The target is a transposase IS200-like domain-containing protein from Pseudomonadota.

Target sequence: MPNYRRAWVQGGTYFFTVTLRDRRSNLLVREIDRLRRVIAQTKLNHPFHIDAWVVLPEHMHCLWTLPPGDADFATRWKVIKSGFARRIPQGESRSIEQQIRGQRGIWQARYWEHLIRDKTDYQRHFDYIHINPVKHGWVTAVKDWPYSTFHRAVAKGIYTNDWAGDLLLNVRAAERR

Starting minibinder sequence: MISGEEIEEMLKKYIDRNKIKILNFPFDPDLLYDLALKIEENMSEEDAKKITVEELIKFLKEMGVKLIKKNQ

Computed backbone of the complex, before any changes:
């Protein structure tokens, strides 16, 4: 993973895509309360700020800002992934080794990380996160997706409640073609 | 492994020079991630480091991505 060395810039803001191996699954939204708890628990021991976050049935996107002097998003994801997987029912009577292997087996091993370069890059990723449920066709209005920081962003005055972004028009045109 | 930044740069150059567009490109983090997975599933690390733009376009087409001439 040679290019991840640029992603180790300490104290940066990062965009992530993290995906279940089974892309037909709805596990992330079905178990959203468990996911939220694991994230909150991880933040206690490995602090970071969630600038934006959206959870789709089988993948999620987020923007994280890590503390100054800390670039260890890899440990944070390892803790989150294992914590989430450990709490998902795996069936009866499994050995500890099989449970650990099954926990690792629900996630796609590769995640995407991108170090945010400037304000324009930040804003386009922030907007992409929030338009994403519309892009994927789960809802027709951004406000209708419950598993999103969009509602927090509206409360903070960043977006209007009816925000649709420029990407919405491009997504609809793309779907016709 | 090939980085998403390398993939994006190669595609951007190809798209610009050939006067085409890909849906939501140049900015589609979902597409770039799925393409990186496709590469890793189908190529060794050494071959992926030497990937050509023709191979990238082939993978995009296999993924069902449409390449559309501008000014249709």
């Amino acid at each position: 993973m040679p290019n991840y060395r640029r992603a180790w810039v300490q104290g940066g803001t990062y965009f992530f895509t993290v995906t279940l191996r089974d892309r037909r699954s709805n596990l992330l939204v079905r178990e959203i309360d468990r996911l939220r708890r694991v994230i909150a628990q991880t933040k206690l021991n490995h602090p970071f700020h969630i600038d934006a976050w959206v959870v789709l049935p089988e993948h999620m996107h987020c923007l994280w800002t890590l503390p100054p002097g800390d670039a260890d998003f890899a440990t944070r994801w390892k803790v989150i992934k294992s914590g989430f997987a450990r709490r998902i029912p795996q069936g009866e009577s499994r050995s500890i080794e099989q449970q650990i292997r099954g926990q690792r087996g629900i996630w796609q091993a590769r995640y995407w990380e991108h170090l945010i370069r400037d304000k324009t890059d930040y804003q386009r990723h922030f907007d992409y996160i929030h338009i994403n449920p519309v892009k994927h066709g789960w809802v027709t209005a951004v406000k209708d997706w419950p598993y999103s920081t969009f509602h927090r962003a509206v409360a903070k005055g960043i977006y209007t409640n009816d925000w649709a972004g420029d990407l919405l028009l491009n997504v609809r045109a793309a779907e016709r073609r | 492994m090939i980085s998403g930044e390398e993939i994006e740069e190669m595609l951007k150059k190809y798209i610009d020079r050939n006067k085409i567009k890909i849906l939501n490109f140049p900015f589609d983090p979902d597409l770039l991630y799925d393409l990186a997975l496709k590469i890793e599933e189908n190529m060794s690390e050494e071959d992926a480091k030497k990937i050509t733009v023709e191979e990238l376009i082939k993978f995009l087409k296999e993924m069902g991505v449409k390449l559309i001439k501008k000014n249709q």

All structures and binding effects described here are computed, and none has been measured.

## Step 1

Made on the starting design, our first baseline, G4I/D34E/L37E/L67I underperforms badly in silico. In the baseline, the binder's second helix offers Asp34 for a salt bridge with target Arg23, and Leu37 for packing against target Gln108 and Arg110. Glutamate lengthens the first and puts a charge on the second. Binder Gly4 only grazes the target, and Leu67 has no lasting contact. The variant has no reliable modelled placement, so the loss cannot be traced to one substitution.

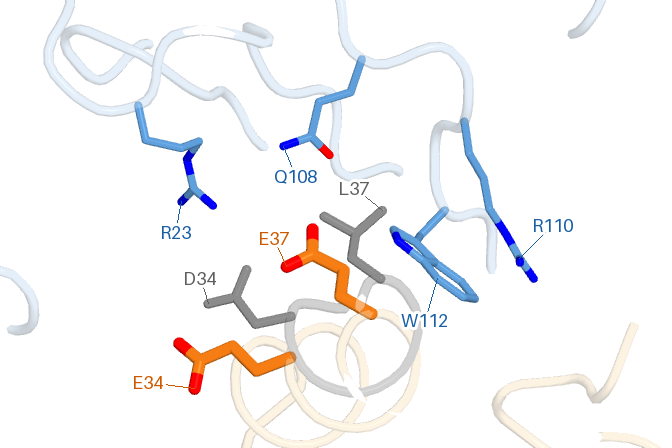
L37E and D34E near target Arg23, Gln108, Arg110 and Trp112, with old side chains gray, new ones orange and target residues blue. Dashes in these pictures mark polar contacts in a single prediction; a bond that most other predictions lack is treated as absent in the text.

## Step 2

The calculation strongly disfavors N24H/L32E/D34A/E41F, and finds no convincing way to dock it. Binder Leu32 lies against target Trp112, an aromatic surface that probably suits a hydrocarbon better than a carboxylate. Alanine at 34 also gives up the charge that pairs with target Arg23. Both are plausible costs, whereas binder Asn24 and Glu41 have little contact to lose.

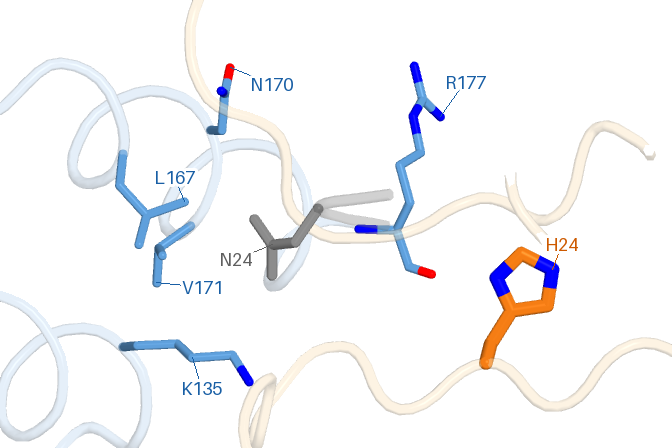
N24H, overlaid on the baseline pose, near target Leu167, Asn170 and Val171.

## Step 3

E6N/F27Q underperforms by a wide margin in silico. Binder Glu6 has no persistent target partner, but Phe27, in the loop before the second helix, rests on target Arg124, His125 and Tyr128. Glutamine replaces its broad ring with a flexible polar side chain. That makes F27Q the likelier cause, although the variant's placement is too uncertain to show it.

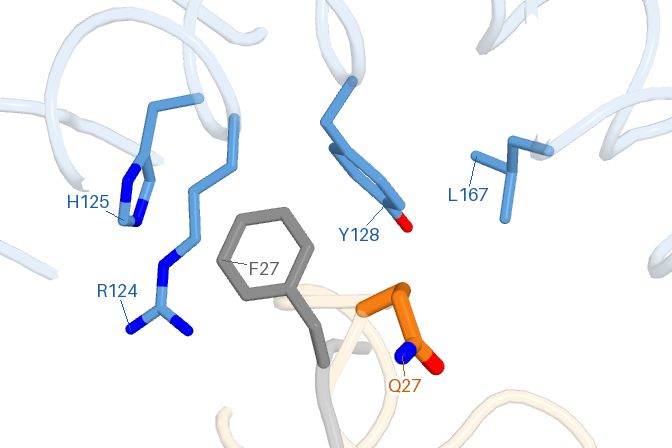
F27Q, superimposed on the baseline pose, beside target Arg124, His125 and Tyr128.

## Step 4

F27Y/D30K/L67I is heavily disfavored by the calculation, and no dependable complex emerges. Binder Asp30, early in the second helix, hydrogen-bonds to target His59, His61, Tyr128, Asn132 and His136 and forms a salt bridge with Lys135. Lysine would bring a longer, positive side chain to a site that appears arranged around a carboxylate. With that change present, we cannot tell whether tyrosine alone would be tolerated at binder position 27.

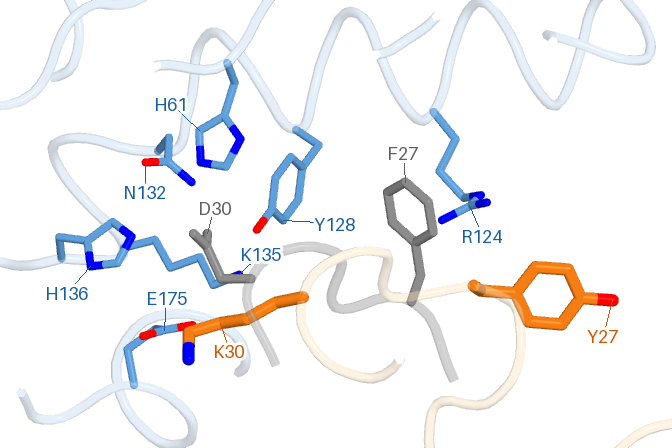
D30K and F27Y near target His61, Arg124, Tyr128, Asn132, Lys135 and His136.

## Step 5

E6Q/E8W/F27Q/P29F greatly underperforms the baseline in silico. The ring of binder Phe27 is removed again, and Pro29, which sits against target Phe15 and Tyr128 at the start of the second helix, becomes much bulkier. Proline suits the beginning of a helix, so replacing it could affect shape as well as fit. Binder Glu6 and Glu8 make little or no contact here. The model cannot place this variant with confidence.

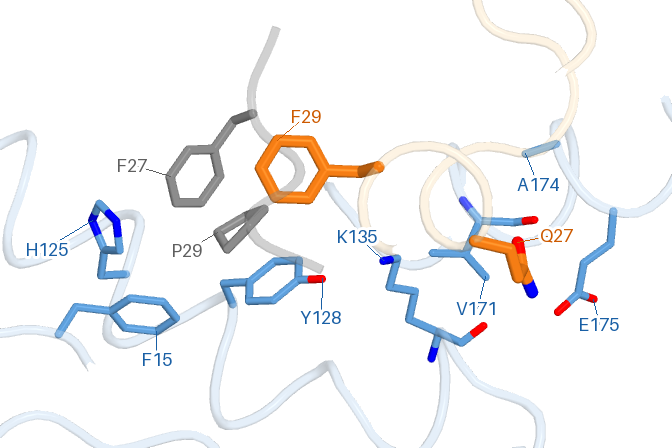
P29F and F27Q, laid onto the baseline pose, near target Phe15, His125 and Tyr128.

## Step 6

The calculation disfavors E5K/N24P/F27S/Y33Q by a large margin, leaving its position on the target unresolved. Binder Tyr33 packs against target Thr17, Thr19, Arg110, Tyr111 and Trp112, and hydrogen-bonds to Thr19 and the Arg110 backbone. This variant removes both that ring and the ring of Phe27, while also altering the peripheral Glu5 and Asn24. Their separate effects cannot be read from this result.

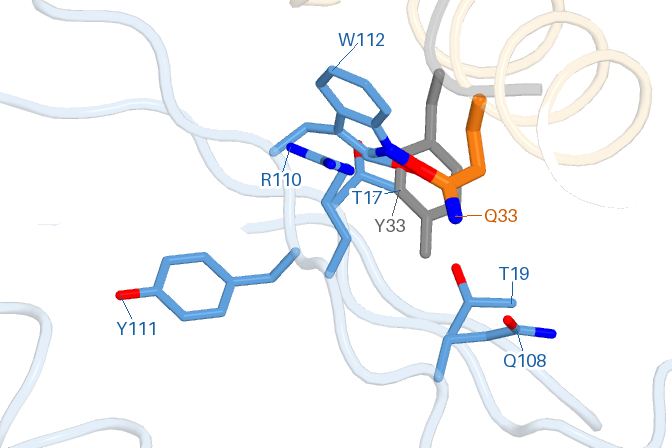
Y33Q among target Thr17, Thr19, Arg110, Tyr111 and Trp112.

## Step 7

In silico, F27R/I68W underperforms severely and yields no trustworthy pose. Binder Ile68 has no steady contact, which again points toward position 27. Arginine there would put a positive charge near target Arg124, where phenylalanine offers a neutral surface. Repulsion could add to the loss of the ring, though an effect of Trp68 on the binder's fold is not excluded.

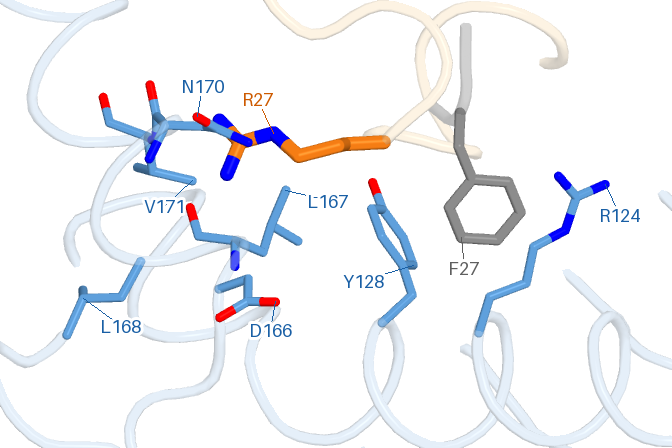
F27R, overlaid on the baseline pose, near target Arg124, Tyr128 and Leu167.

## Step 8

E5Q/D30S/E40K is strongly disfavored by the calculation. Serine can form hydrogen bonds, but lacks the charge and reach of binder Asp30. Farther along the same helix, Glu40 packs against target Arg110 and forms a salt bridge with it, so lysine would turn attraction into repulsion. Binder Glu5 only brushes the target. With no credible docking, these costs remain inferences.

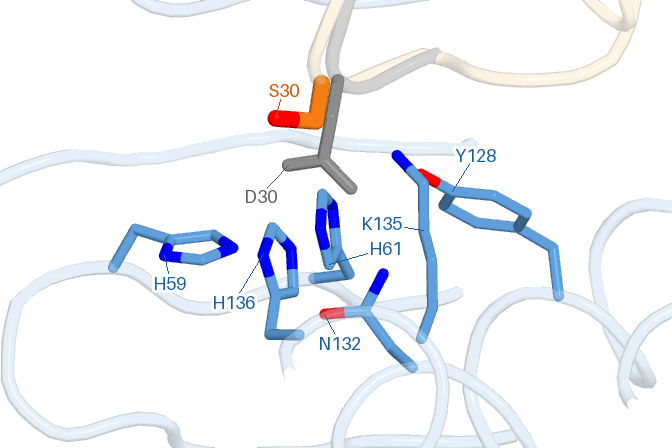
D30S, placed on the baseline pose, among target His59, His61, Tyr128, Asn132, Lys135 and His136.

## Step 9

L37I/A48Q outperforms the starting design in silico and becomes the baseline. Binder Ile37 packs against target Gln108 and Arg110 just as leucine did, keeping a hydrophobic side chain with different branching. Position 48, in the third helix, has no stable contact before or after, and binder Tyr33 loses its packing against Arg110. The contacts do not explain the gain.

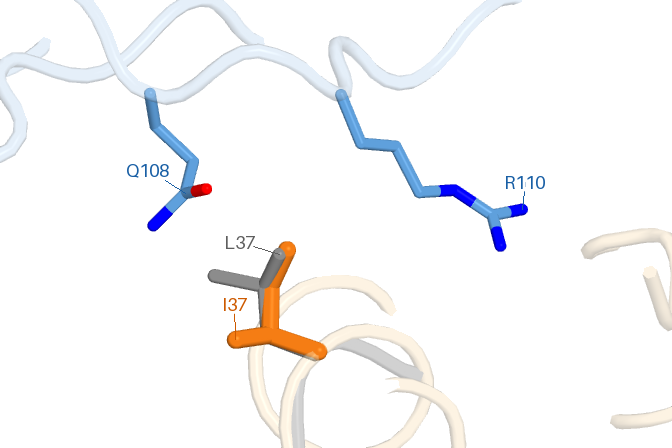
L37I beside target Gln108 and Arg110.

## Step 10

The calculation favors K12E/A36L/E40D, and all of these substitutions are carried forward. In the binder's first helix, Lys12 had no steady partner, whereas Glu12 forms a salt bridge with target Arg117. In the second, Leu36 packs against target Arg110 and Trp112, which alanine scarcely reached in the preceding baseline. The shorter Asp40 keeps both the packing and the salt bridge with Arg110.

Binder Glu8 also gains packing on target Trp112 and His114 and a hydrogen bond to His114, while Glu5 loses a salt bridge with Arg117 and Asp30 loses packing on His136. Better charge pairing and a fuller hydrophobic contact may both contribute.

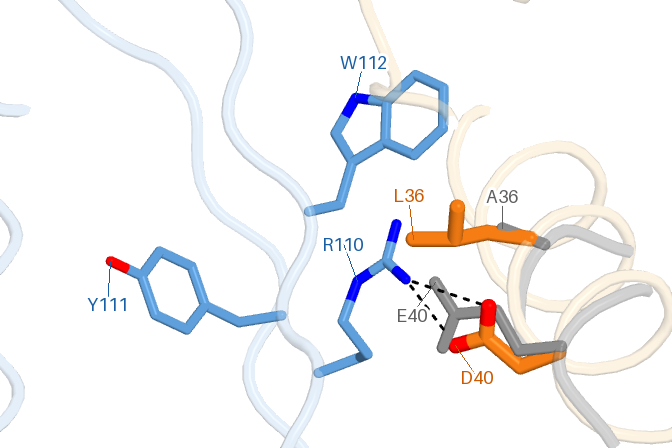
A36L and E40D next to target Arg110, Tyr111 and Trp112.

## Step 11

Y33Q/I37E underperforms the new baseline in silico. Binder Gln33 keeps the packing on target Thr17 and the hydrogen bond to the Arg110 backbone, and adds bonds to Gln108 and the Trp112 backbone. However, it gives up tyrosine's packing on Thr19, Tyr111 and Trp112. Glu37 still touches target Gln108, but puts a charge where a hydrocarbon sat. Elsewhere, binder Phe27 loses contact with target Tyr128, and Asp40 stops packing on Arg110. The added hydrogen bonds apparently do not compensate in this combination.

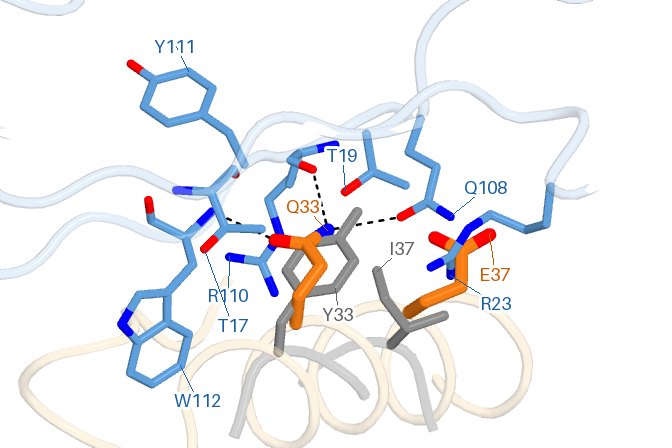
Y33Q and I37E near target Thr17, Gln108, Arg110 and Trp112.

## Step 12

E8R/D30N is sharply disfavored by the calculation. Asparagine is nearly the shape of aspartate but is neutral, and binder Asn30 retains only a hydrogen bond to target Tyr128. Neighboring Asp28 also loses its hydrogen bond to Tyr128 and its salt bridge with Lys135. In the first helix, Arg8 abandons glutamate's contacts with target Trp112 and His114 and replaces a salt bridge to Arg117 with like charges close together. Both sites appear to prefer an acid, and a new hydrogen bond from binder Gln48 to target Arg110 does not rescue the variant.

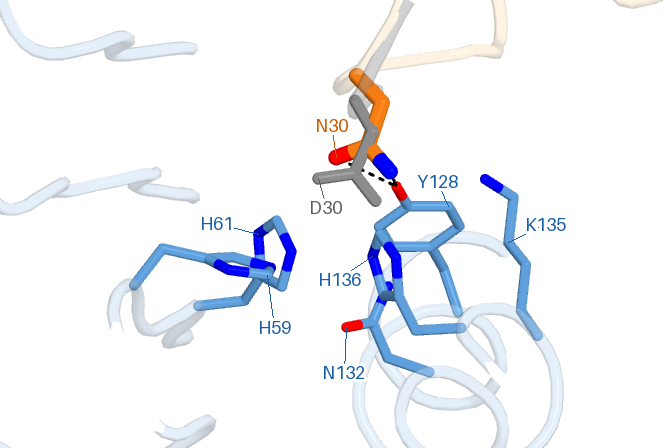
D30N among target His59, His61, Tyr128, Asn132, Lys135 and His136.

## Step 13

E8H/E12R/F25K/P29S substantially underperforms in silico. Binder His8 and Arg12 make no steady contacts, so the acidic pairing with target Arg117 is gone. Ser29 hydrogen-bonds to target Tyr128 but loses proline's packing on it and on Phe15. Position 25 has no lasting contact in either form. The binder shifts, and Phe27 leaves target Arg124, His125 and Tyr128, suggesting that the damage spreads beyond the substituted positions.

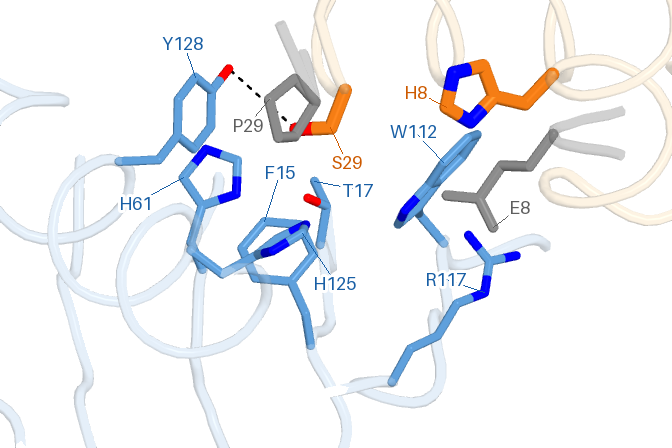
P29S and E8H near target Phe15, Trp112, Arg117 and Tyr128.

## Step 14

The calculation disfavors E8V/E12Y/F25L/D30I. Binder Ile30 packs against target His59 and His61 and keeps the backbone hydrogen bond to Tyr128, but its side chain cannot supply aspartate's polar bonds. Val8 retains only packing on target Trp112, while Tyr12 and Leu25 have no steady partners. The binder shifts and loses some packing on target Arg110. Hydrophobic contact may partly cushion the loss of the acids, since the decline is smaller than with the other replacements of Asp30, but the accompanying substitutions differ too.

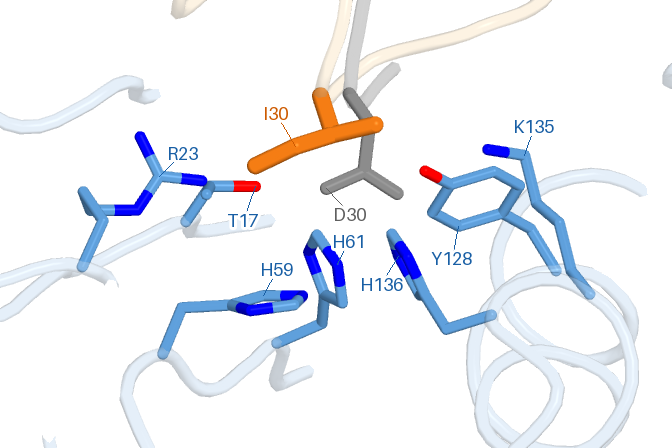
D30I near target His59, His61, Tyr128, Lys135 and His136.

## Step 15

F27L/L32H falls far short in silico, underperforming the baseline with no reliable pose. Leucine keeps binder position 27 hydrophobic but lacks the flat ring that meets target Arg124, His125 and Tyr128. Histidine makes position 32 more polar where it faces target Trp112. Hydrophobicity alone may be insufficient at 27, but L32H could also account for the loss.

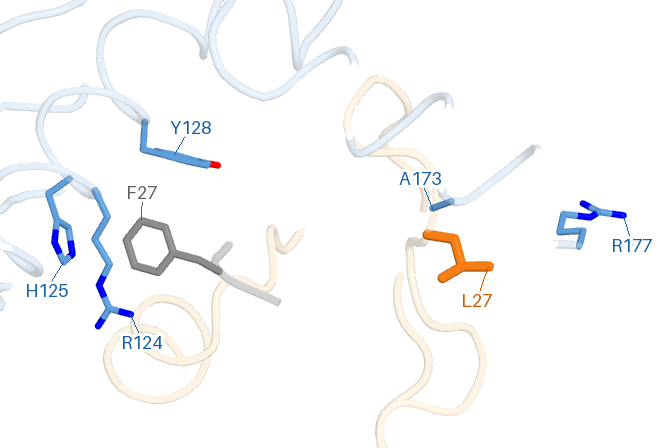
F27L, superimposed on the baseline pose, beside target Arg124, His125 and Tyr128.

## Step 16

D16E/F27S/Y33Q is markedly disfavored by the calculation. Binder Ser27 only grazes target Tyr128, leaving little of phenylalanine's contact. Gln33 remains well engaged, packing on target Thr17 and Trp112 and hydrogen-bonding to Thr19 and the backbones of Arg110 and Trp112. Position 16 has no steady contact before or after. The pose shifts, and binder Glu8 and Asp40 lose packing on target His114 and Arg110, respectively. Of the substituted positions, 27 shows the clearest loss.

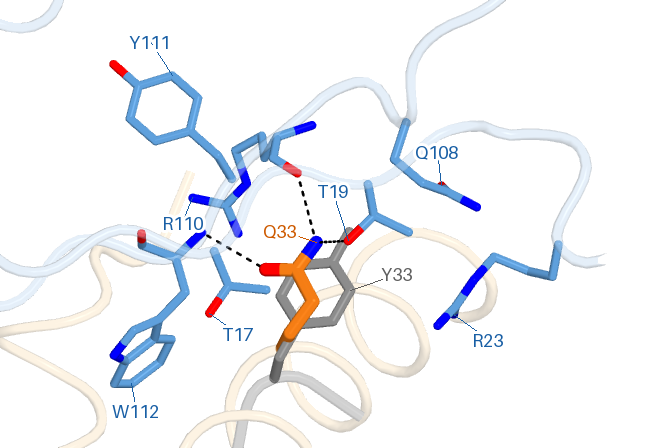
Y33Q near target Thr17, Thr19, Arg110 and Trp112.

## Step 17

G4S/D16E/N24P/Y33Q outperforms the baseline in silico and is kept. Binder Gly4 only skimmed target Trp112, whereas Ser4 packs against Trp112 and Glu113 and hydrogen-bonds to both the backbone and side chain of Glu113. Gln33 packs on target Thr17 and Tyr111 and bonds to the backbones of Arg110 and Trp112. Such small polar groups seem well suited to this exposed stretch of target backbone. Binder Glu16 and Pro24 make no steady contacts, and Gln48 gains a hydrogen bond to target Arg110.

Because D16E and Y33Q also appear in step 16, the difference lies in retaining Phe27, adding G4S/N24P, or both. Yet Phe27 now loses its target contacts, and binder Phe25 packs on target Arg124 and Tyr128 instead. The value of Phe27 may therefore lie partly in shaping the loop.

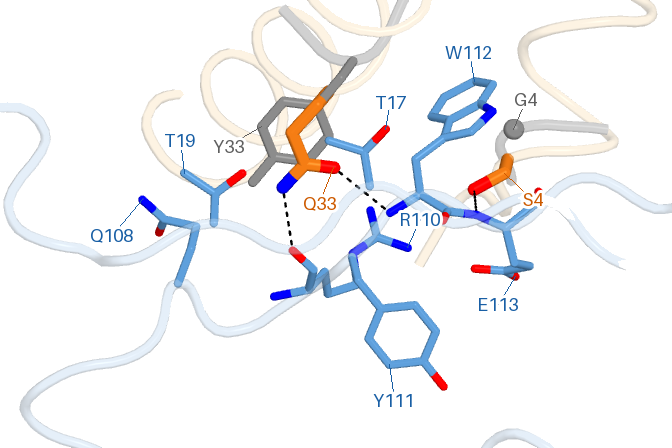
Y33Q and G4S near target Thr17, Arg110, Tyr111, Trp112 and Glu113.

## What the target wants

The best design combines steps 9, 10 and 17. It far outperforms the start in silico and has a confidently predicted interface.

Final sequence: MISSEEIEEMLEKYIERNKIKILPFPFDPDLLQDLLIKIDENMSEEDQKKITVEELIKFLKEMGVKLIKKNQ

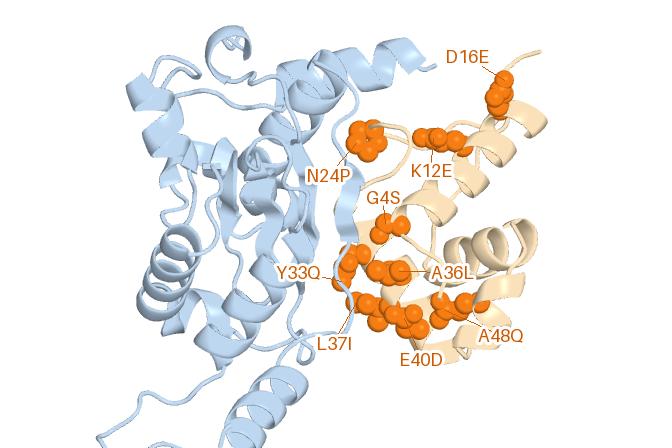
The final complex, with the target pale blue, the binder pale orange and side chains that differ from the start as orange spheres.

The predictions favor aspartate at binder position 30, in the polar site formed by target His59, His61, Tyr128, Asn132, Lys135 and His136. They also favor acids facing the target's other positive groups: Asp28 at Lys135, Asp34 at Arg23, Asp40 at Arg110, and Glu8 and Glu12 at Arg117.

For packing, the favored binder has Pro29 against target Phe15 and Tyr128, Leu32 and Leu36 against Trp112, and Ile37 against Gln108. Its loop keeps both Phe25 and Phe27, with a ring covering target Arg124 and Tyr128. Binder Ser4 and Gln33 supply hydrogen bonds to the target backbone from Arg110 to Glu113, although Gln33 is favored only in the last combination.

The calculations argue against neutralizing or reversing the binder's interface acids, replacing Phe27 or Pro29, and putting polar or charged side chains at 32 or 37. Since no substitution is tested alone, these preferences are best supported where they recur, at binder positions 27 and 30.